Antibody Fv designs against a PemK/MazF family toxin

Target, a type II toxin-antitoxin system toxin from Pseudomonadota: MRWWPEPMAGDIAWCHFPDNVHPKPKPRPALIILTKEDDEGRIFVSVAYGTSQKTDRLYRGEFRVTKGEHPAAYASAGLSYDTKFDLSKTLDLPYNDDYFSVPNHAPHGQIPKLGTLHPSMVRIAAAAFAATRKQA

Starting antibody Fv: VH: QVQLQESGPGLVKPSQTLSLSCTVSGGSVKSFFQLWSWIRQYPGKGLEWIGYITPSGSAVYNPSLKSRITISQHTSENQFSLKLNSVTVADTAVYYCARINLASIDDDGRVIWGQGTMVTVSS VL: QSVLTQPPSASGSPGQSVTISCTGTSSDVGGYDSVSWYQHHPGKAPKLIISEDDIRPSGVPDRFSGSKSGNTASLTVSGLQAEDEAEYYCSSYGGNSFFVFGGGTKLTVL

A model of the two together, with the target as the first chain:
């Protein structure tokens, strides 16, 4: 088991985001919302699920990064497809090779990084997160 | 629980570079929504936003100052810094660092300010 | 860069209500920019008293309230007390990712 170097909050990681059906599905873009360090120096991240499915529809807690609407943010995030992130479905994961793998062509070297969410998306992401905190 | 402390020289000569650091203590959580900011107040005047740096290292600057500003993060030292080039007497101010949190999971403050440090630009 | 306009001063007697305005444009305050209000006593750091137009942080008395209509945000201080004498600043943050502060309002308690 290999632990990765500490990422920055806002990084887009190549993440095997577990679910109740498949504990290690194929990797997807995941937005690192926050990082934590335990007493032993191990790095844990809270990640938001990224999907290229149904990016034309946004449900509560979702925001999207598309090549047409946000070309600079799309490029900065290292995306190959229009992607939406779901801030209602975050998960705390150990930042190791059980959950994160190096993307194809290793665009940032031998770390599980696709890119970084552009600062122009911070307000949009914050609004999506705030929507998850308000009552339905 | 999170505390911010400015440090740097209180006196700088005109045309030199003003360099300030902000040391962050407390808190173990680094969130994408945290904007690590610099704000100043000229004596007898209002507040002016200088700029901020995101946790991922992206800096955003006040357009009126952009050509003279550099904001950098120094994560291994739990610090972020301000450099302001080519200072004049007009840059004499109290300088604050602040953490501006655009979204918070709990109620421990949307904005946390440092205590402020007076910087005088004088020959 | 946007400029937020506040009256330079305001005053009221103890127990009265005072409203301080913060006027921007349809592209910032009148649009989707989030407006905050800060209280600043000389010699101290500013204190956030209203965020997101009308949200009062924990520990801020309920006599402080915020609102926004058209291009103008407003801070209302009801039941005015001597300790409310301070400088008050509005600020905005929006789609351009820039913060901007108003010029400040000196509130005097008579």
């Amino acid at each position: 088991m290999r632990w990765w170097p500490e990422p920055m909050a806002g990084d887009i990681a190549w993440c095997h985001f577990p679910d109740n059906v498949h504990p290690k599905p194929k990797p997807r873009p995941a937005l690192i919302i926050l990082t934590k360090e335990d007493d032993e120096g191990r790095i844990f991240v809270s990640v938001a699920y990224g999907t290229s499915q149904k990016t034309d529809r946004l449900y509560r807690g979702e925001f999207r990064v598309t090549k047409g609407e946000h070309p600079a943010a799309y490029a900065s995030a290292g995306l190959s497809y229009d992607t939406k992130f779901d801030l209602s479905k975050t998960l705390d994961l150990p930042y190791n090779d059980d959950y994160f793998s190096v993307p194809n062509h290793a665009p940032h070297g031998q770390i599980p990084k696709l890119g970084t969410l552009h600062p122009s998306m911070v307000r949009i992401a914050a609004a999506a997160f705030a929507a998850t905190r308000k009552q339905a | 629980q999170v505390q911010l402390q400015e440090s740097g020289p209180g006196l700088v000569k005109p045309s030199q570079t003003l360099s300030l650091s902000c040391t962050v203590s407390g808190g173990s959580v680094k969130s994408f929504f945290q904007l690590w900011s610099w704000i100043r107040q000229y004596p007898g005047k209002g507040l002016e936003w200088i700029g901020y740096i995101t946790p991922s290292g992206s800096a955003v600057y006040n357009p009126s100052l952009k050509s003279r500003i550099t904001i950098s993060q120094h994560t291994s030292e739990n610090q972020f810094s301000l450099k302001l080039n080519s200072v004049t007497v007009a840059d004499t101010a109290v300088y604050y660092c602040a953490r501006i949190n655009l979204a918070s999971i709990d109620d421990d403050g949307r904005v946390i300010w440092g205590q402020g440090t007076m910087v005088t630009v004088s020959s | 860069q946007s400029v937020l306009t506040q009256p330079p001063s305001a005053s009221g007697s103890p127990g009265q209500s005072v409203t301080i305005s913060c006027t921007g444009t349809s592209s910032d305050v009148g649009g989707y920019d989030s407006v905050s209000w800060y209280q600043h006593h000389p010699g101290k750091a500013p204190k956030l008293i209203i965020s997101e137009d009308d949200i009062r942080p924990s520990g801020v008395p309920d006599r402080f309230s915020g609102s926004k209509s058209g291009n103008t945000a407003s801070l209302t201080v009801s039941g005015l007390q001597a300790e409310d004498e301070a400088e008050y600043y509005c600020s905005s943050y929006g789609g351009n990712s820039f913060f901007v502060f108003g010029g400040g309002t000196k509130l005097t308690v008579l």

The site comprised a helical face running from target P119 to K134, a strand spanning L31 to E37, and neighboring residues including E6, A9 and G10. Residues are numbered sequentially along each chain, not by an antibody scheme. All structures and binding effects described here were computational predictions, not measurements. Each design was made from, and compared with, the best so far, called the parent.

Heavy-chain F33A+I105K was expected to be a much weaker binder than the starting antibody. In the parent, F33 in CDR-H1 lay against target A125, A126 and F129, while I105 in CDR-H3 touched target L34 and F129. The design had no reliable pose. Removing a ring and bringing a charge to this hydrophobic patch could each have contributed.

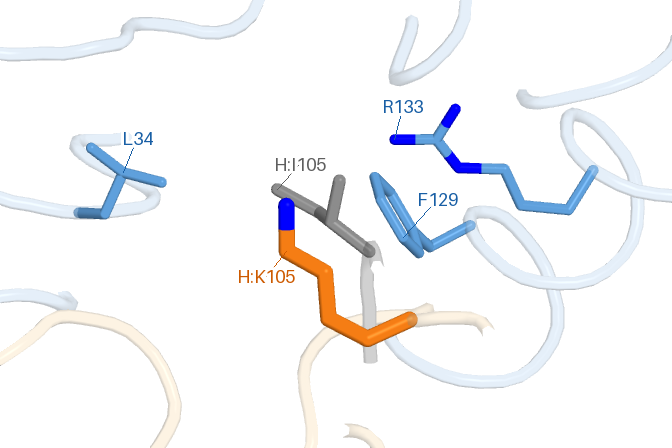
Heavy-chain I105K laid onto the parent's pose near target L34, F129 and R133, with the old side chain gray, the new one orange and the target blue. The close-ups each come from a single predicted structure, whose polar contacts are dashed; some don't hold up in repeat predictions, and the text doesn't count them.

Heavy-chain F33L + light-chain Y93V was also expected to hurt badly. These substitutions removed the ring on the target's helix and another, in CDR-L3, that rested against target R123. No convincing pose emerged, so smaller aliphatic side chains apparently could not stand in for both rings.

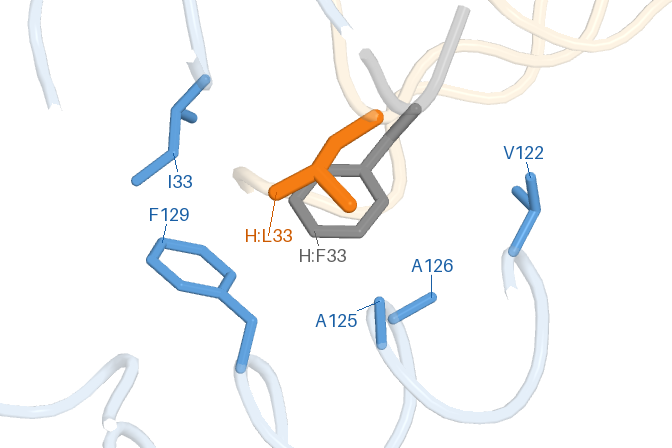
Heavy-chain F33L near target I33, V122, A125, A126 and F129.

With heavy-chain P55R + light-chain D33S, a far weaker binder was expected. P55 in CDR-H2 had sat against target A9, whereas D33 in CDR-L1 only grazed target R123. Replacing a compact, rigid proline with arginine may have disturbed the loop, but the placement was uncertain and the two effects could not be separated.

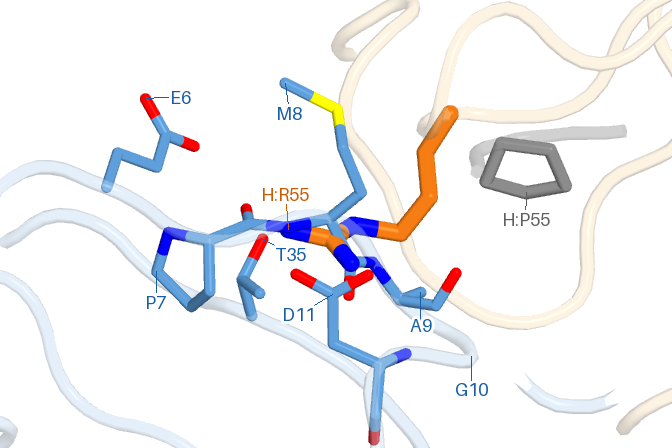
Heavy-chain P55R laid onto the parent's pose near target E6, M8, A9 and G10.

Heavy-chain A103V + light-chain Y93F was expected to help greatly. In CDR-H3, A103 had touched only target F129, while valine also reached A126. Light-chain F93 kept the contact with target R123 without a hydroxyl. Fuller hydrophobic coverage of the helix was a plausible reason, though neither substitution was tested alone. This design became the parent.

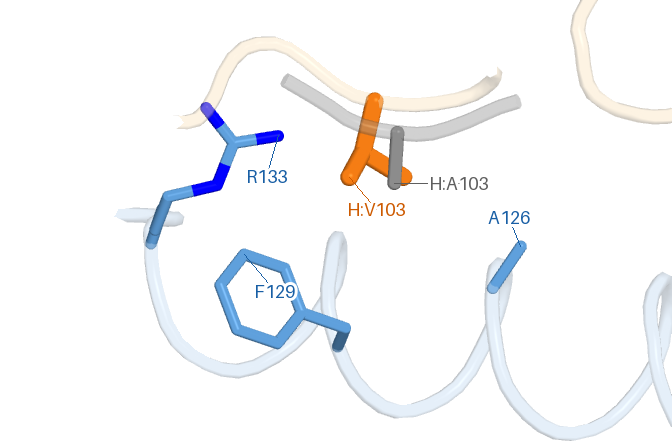
Heavy-chain A103V near target A126, F129 and R133.

Heavy-chain F32H+F33H gave what was expected to be a much weaker binder. F32 had nestled among target A9, G10, I33, L117 and V122, with a backbone hydrogen bond to I33, and F33 had covered the adjacent helix. With two histidines the model found no dependable pose, perhaps because polar rings suited this nonpolar surface poorly.

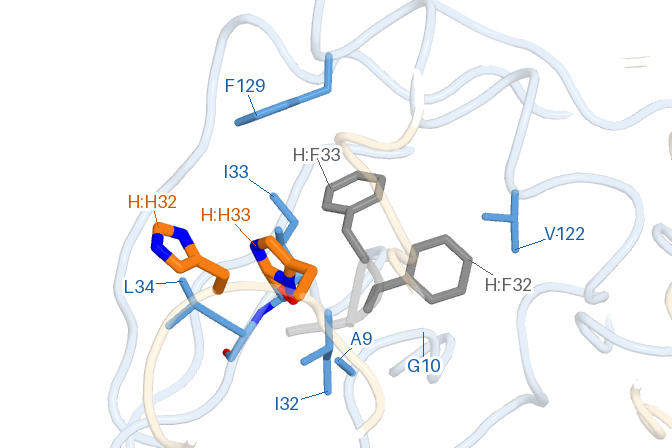
Heavy-chain F32H+F33H near target A9, G10, I33, V122 and F129.

On its own, heavy-chain S58R was expected to hurt considerably. The CDR-H2 serine had fitted against target P119. Arginine only brushed H118 and P119, and the antibody shifted on the target, suggesting that this parent did not readily accommodate the longer side chain.

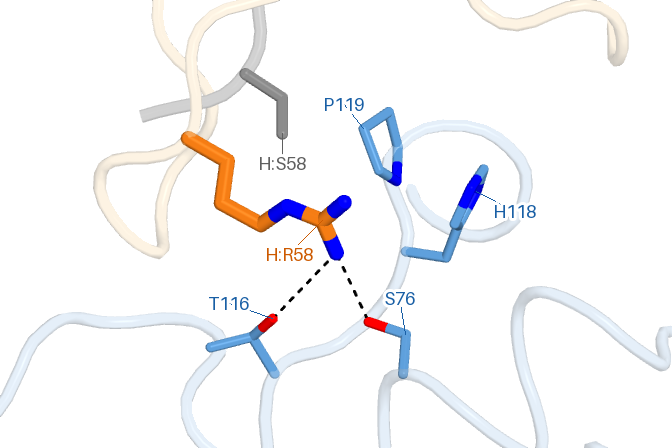
Heavy-chain S58R near target S76, T116, H118 and P119.

Heavy-chain S31G + light-chain G94Y was expected to be far weaker than the parent. S31 had made faint contact with target A9, I33 and L34, and G94 with target R123. Neither replacement touched the target consistently. Such marginal contacts did not explain so large a drop, although adding or removing glycine can alter a loop's shape.

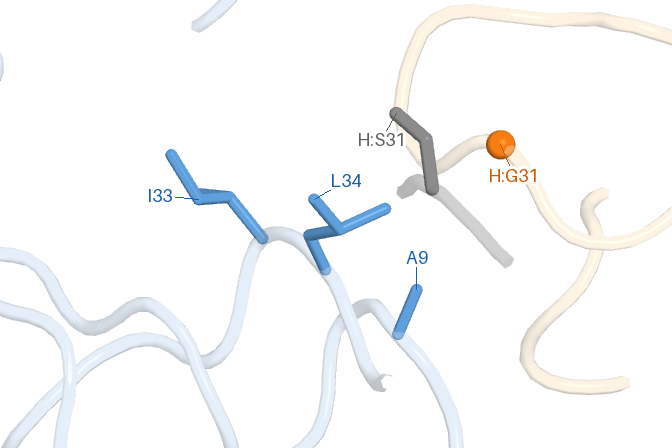
Heavy-chain S31G near target A9, I33 and L34.

The heavy-chain pair S28A+K30Y was expected to hurt. In CDR-H1, the backbone hydrogen bond from S28 to target E37 disappeared, as did the salt bridge from K30 to target E6. Tyrosine kept the backbone bond to target T35, and heavy-chain S31 settled against target L34, but this apparently did not offset the lost polar contacts.

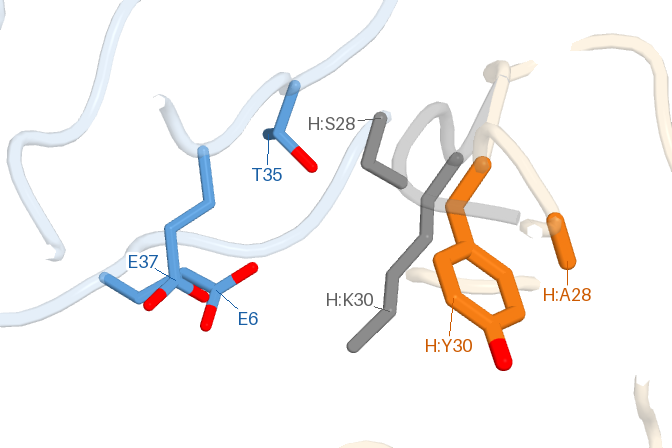
Heavy-chain S28A+K30Y near target E6, T35 and E37.

Heavy-chain F33V alone was expected to make a much weaker binder. Without the ring against target A125, A126 and F129, no reliable pose remained. Together with the alanine, leucine and histidine designs, this suggested that the position needed a large, flat, nonpolar side chain.

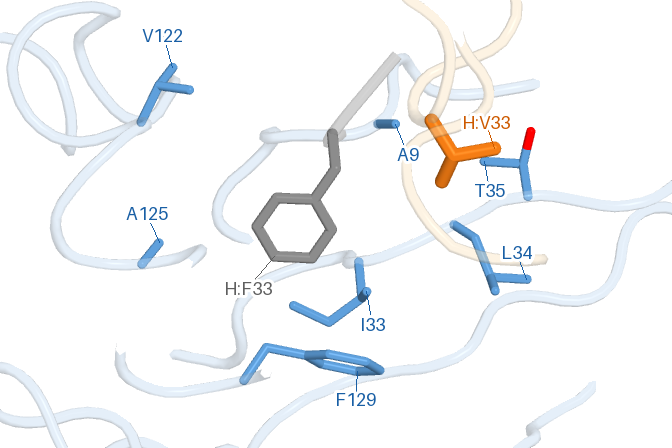
Heavy-chain F33V laid onto the parent's pose near target I33, V122, A125 and F129.

A stronger binder was expected from heavy-chain F32M. Methionine kept the backbone bond to target I33 and the contacts with A9 and I33, gave up G10, L117 and V122, and reached L31. Its flexible hydrophobic chain may have fitted against the strand better than a rigid ring. The substitution was carried forward.

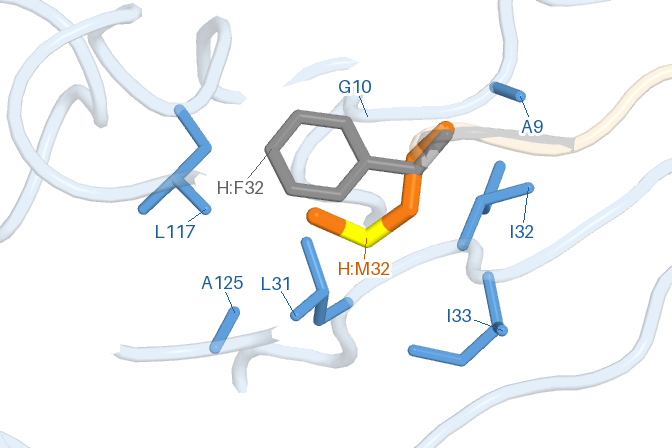
Heavy-chain F32M near target A9, G10, L31, I33 and L117.

Heavy-chain S56L+V103I was expected to be weaker than this new parent. Leucine in CDR-H2 kept the contact with target T116 and added G10, but lost serine's hydrogen bond to the target A9 backbone. Isoleucine retained target F129 but not A126. Elsewhere, heavy-chain M32 gained target G10, while heavy-chain V60 left target P119. The extra bulk may have unsettled a close fit at either position.

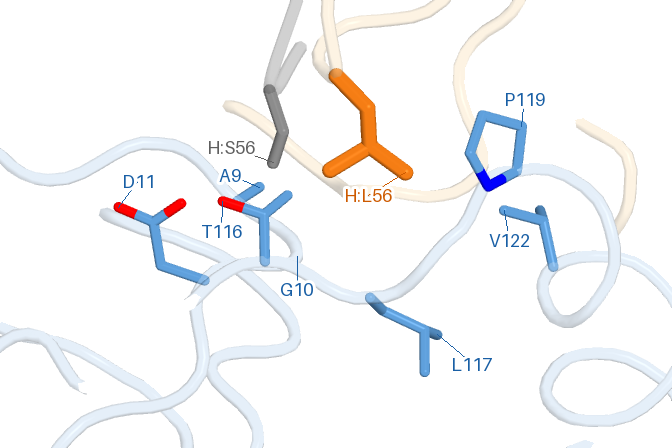
Heavy-chain S56L near target A9, G10, T116 and P119.

Heavy-chain T54L + light-chain D33E was expected to help. T54 in CDR-H2 had no consistent target contact, whereas leucine lay against target P119 and V122. Light-chain D33 by then formed a salt bridge with target K134, which glutamate preserved. The added hydrophobic contact seemed the likelier reason, but it was not isolated. Both substitutions entered the parent.

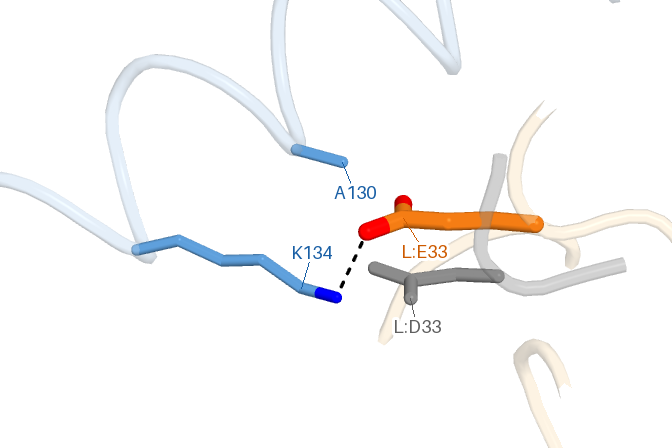
Light-chain D33E near target A130 and K134.

Heavy-chain K30R+S58R was expected to make little difference. R30 preserved the salt bridge to target E6 and the backbone bond to T35. R58 stayed against target P119 and added a hydrogen bond to target S76. Given the earlier S58R result, tolerance of arginine there seemed to depend on the surrounding residues. The parent was retained.

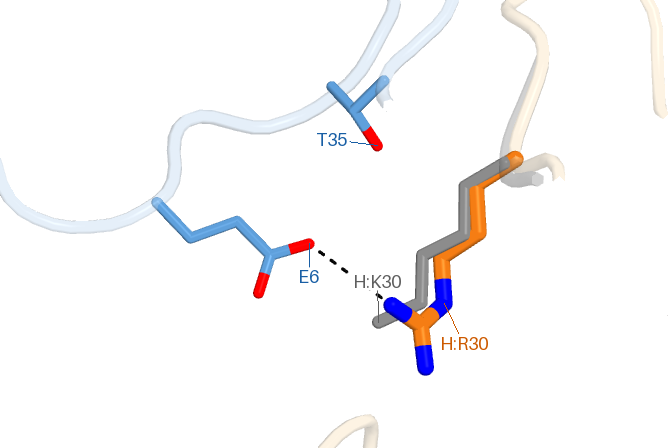
Heavy-chain K30R near target E6 and T35.

Heavy-chain V29I was expected neither to help nor to hurt. Valine in CDR-H1 had touched target L34 and K36, and isoleucine touched only L34. The extra carbon brought no evident benefit, and valine stayed.

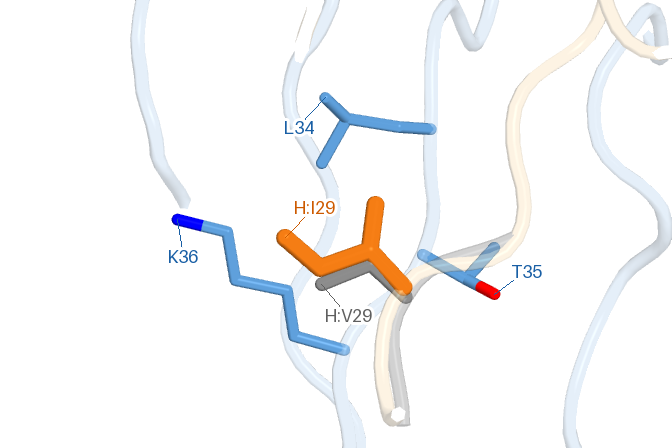
Heavy-chain V29I near target L34, T35 and K36.

The best design overall carried heavy-chain F32M+T54L+A103V and light-chain D33E+Y93F. It had a confidently modelled interface and was expected to be a much stronger binder than the start.

Final sequence: VH: QVQLQESGPGLVKPSQTLSLSCTVSGGSVKSMFQLWSWIRQYPGKGLEWIGYILPSGSAVYNPSLKSRITISQHTSENQFSLKLNSVTVADTAVYYCARINLVSIDDDGRVIWGQGTMVTVSS VL: QSVLTQPPSASGSPGQSVTISCTGTSSDVGGYESVSWYQHHPGKAPKLIISEDDIRPSGVPDRFSGSKSGNTASLTVSGLQAEDEAEYYCSSFGGNSFFVFGGGTKLTVL

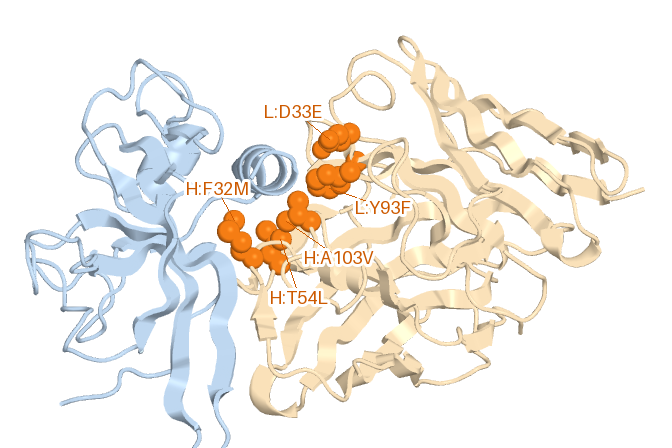
The whole final complex, with the target pale blue, the antibody pale orange and side chains that differ from the start as orange spheres.

The predictions favored hydrophobic coverage of the target's helix and neighboring strand. On the heavy chain, this meant phenylalanine at 33 against target A125, A126 and F129, methionine at 32 against L31 and I33, and leucine at 54 against P119 and V122. Valine at 103 and isoleucine at 105 also covered target F129. Around this core, the favored designs had lysine or arginine at heavy-chain 30 for target E6, an acid at light-chain 33 for K134, and an aromatic ring at light-chain 93 for R123. Heavy-chain 30 and 32 also bonded to the target strand through their backbones.

The predictions argued most clearly against replacing heavy-chain F33. Designs that put polar or charged groups into the hydrophobic core, enlarged heavy-chain 55, 56 or light-chain 94, or gave up the bridge to target E6 also fared worse, though each carried a second substitution. Arginine at heavy-chain 58 was at best tolerated, leaving serine the safer choice.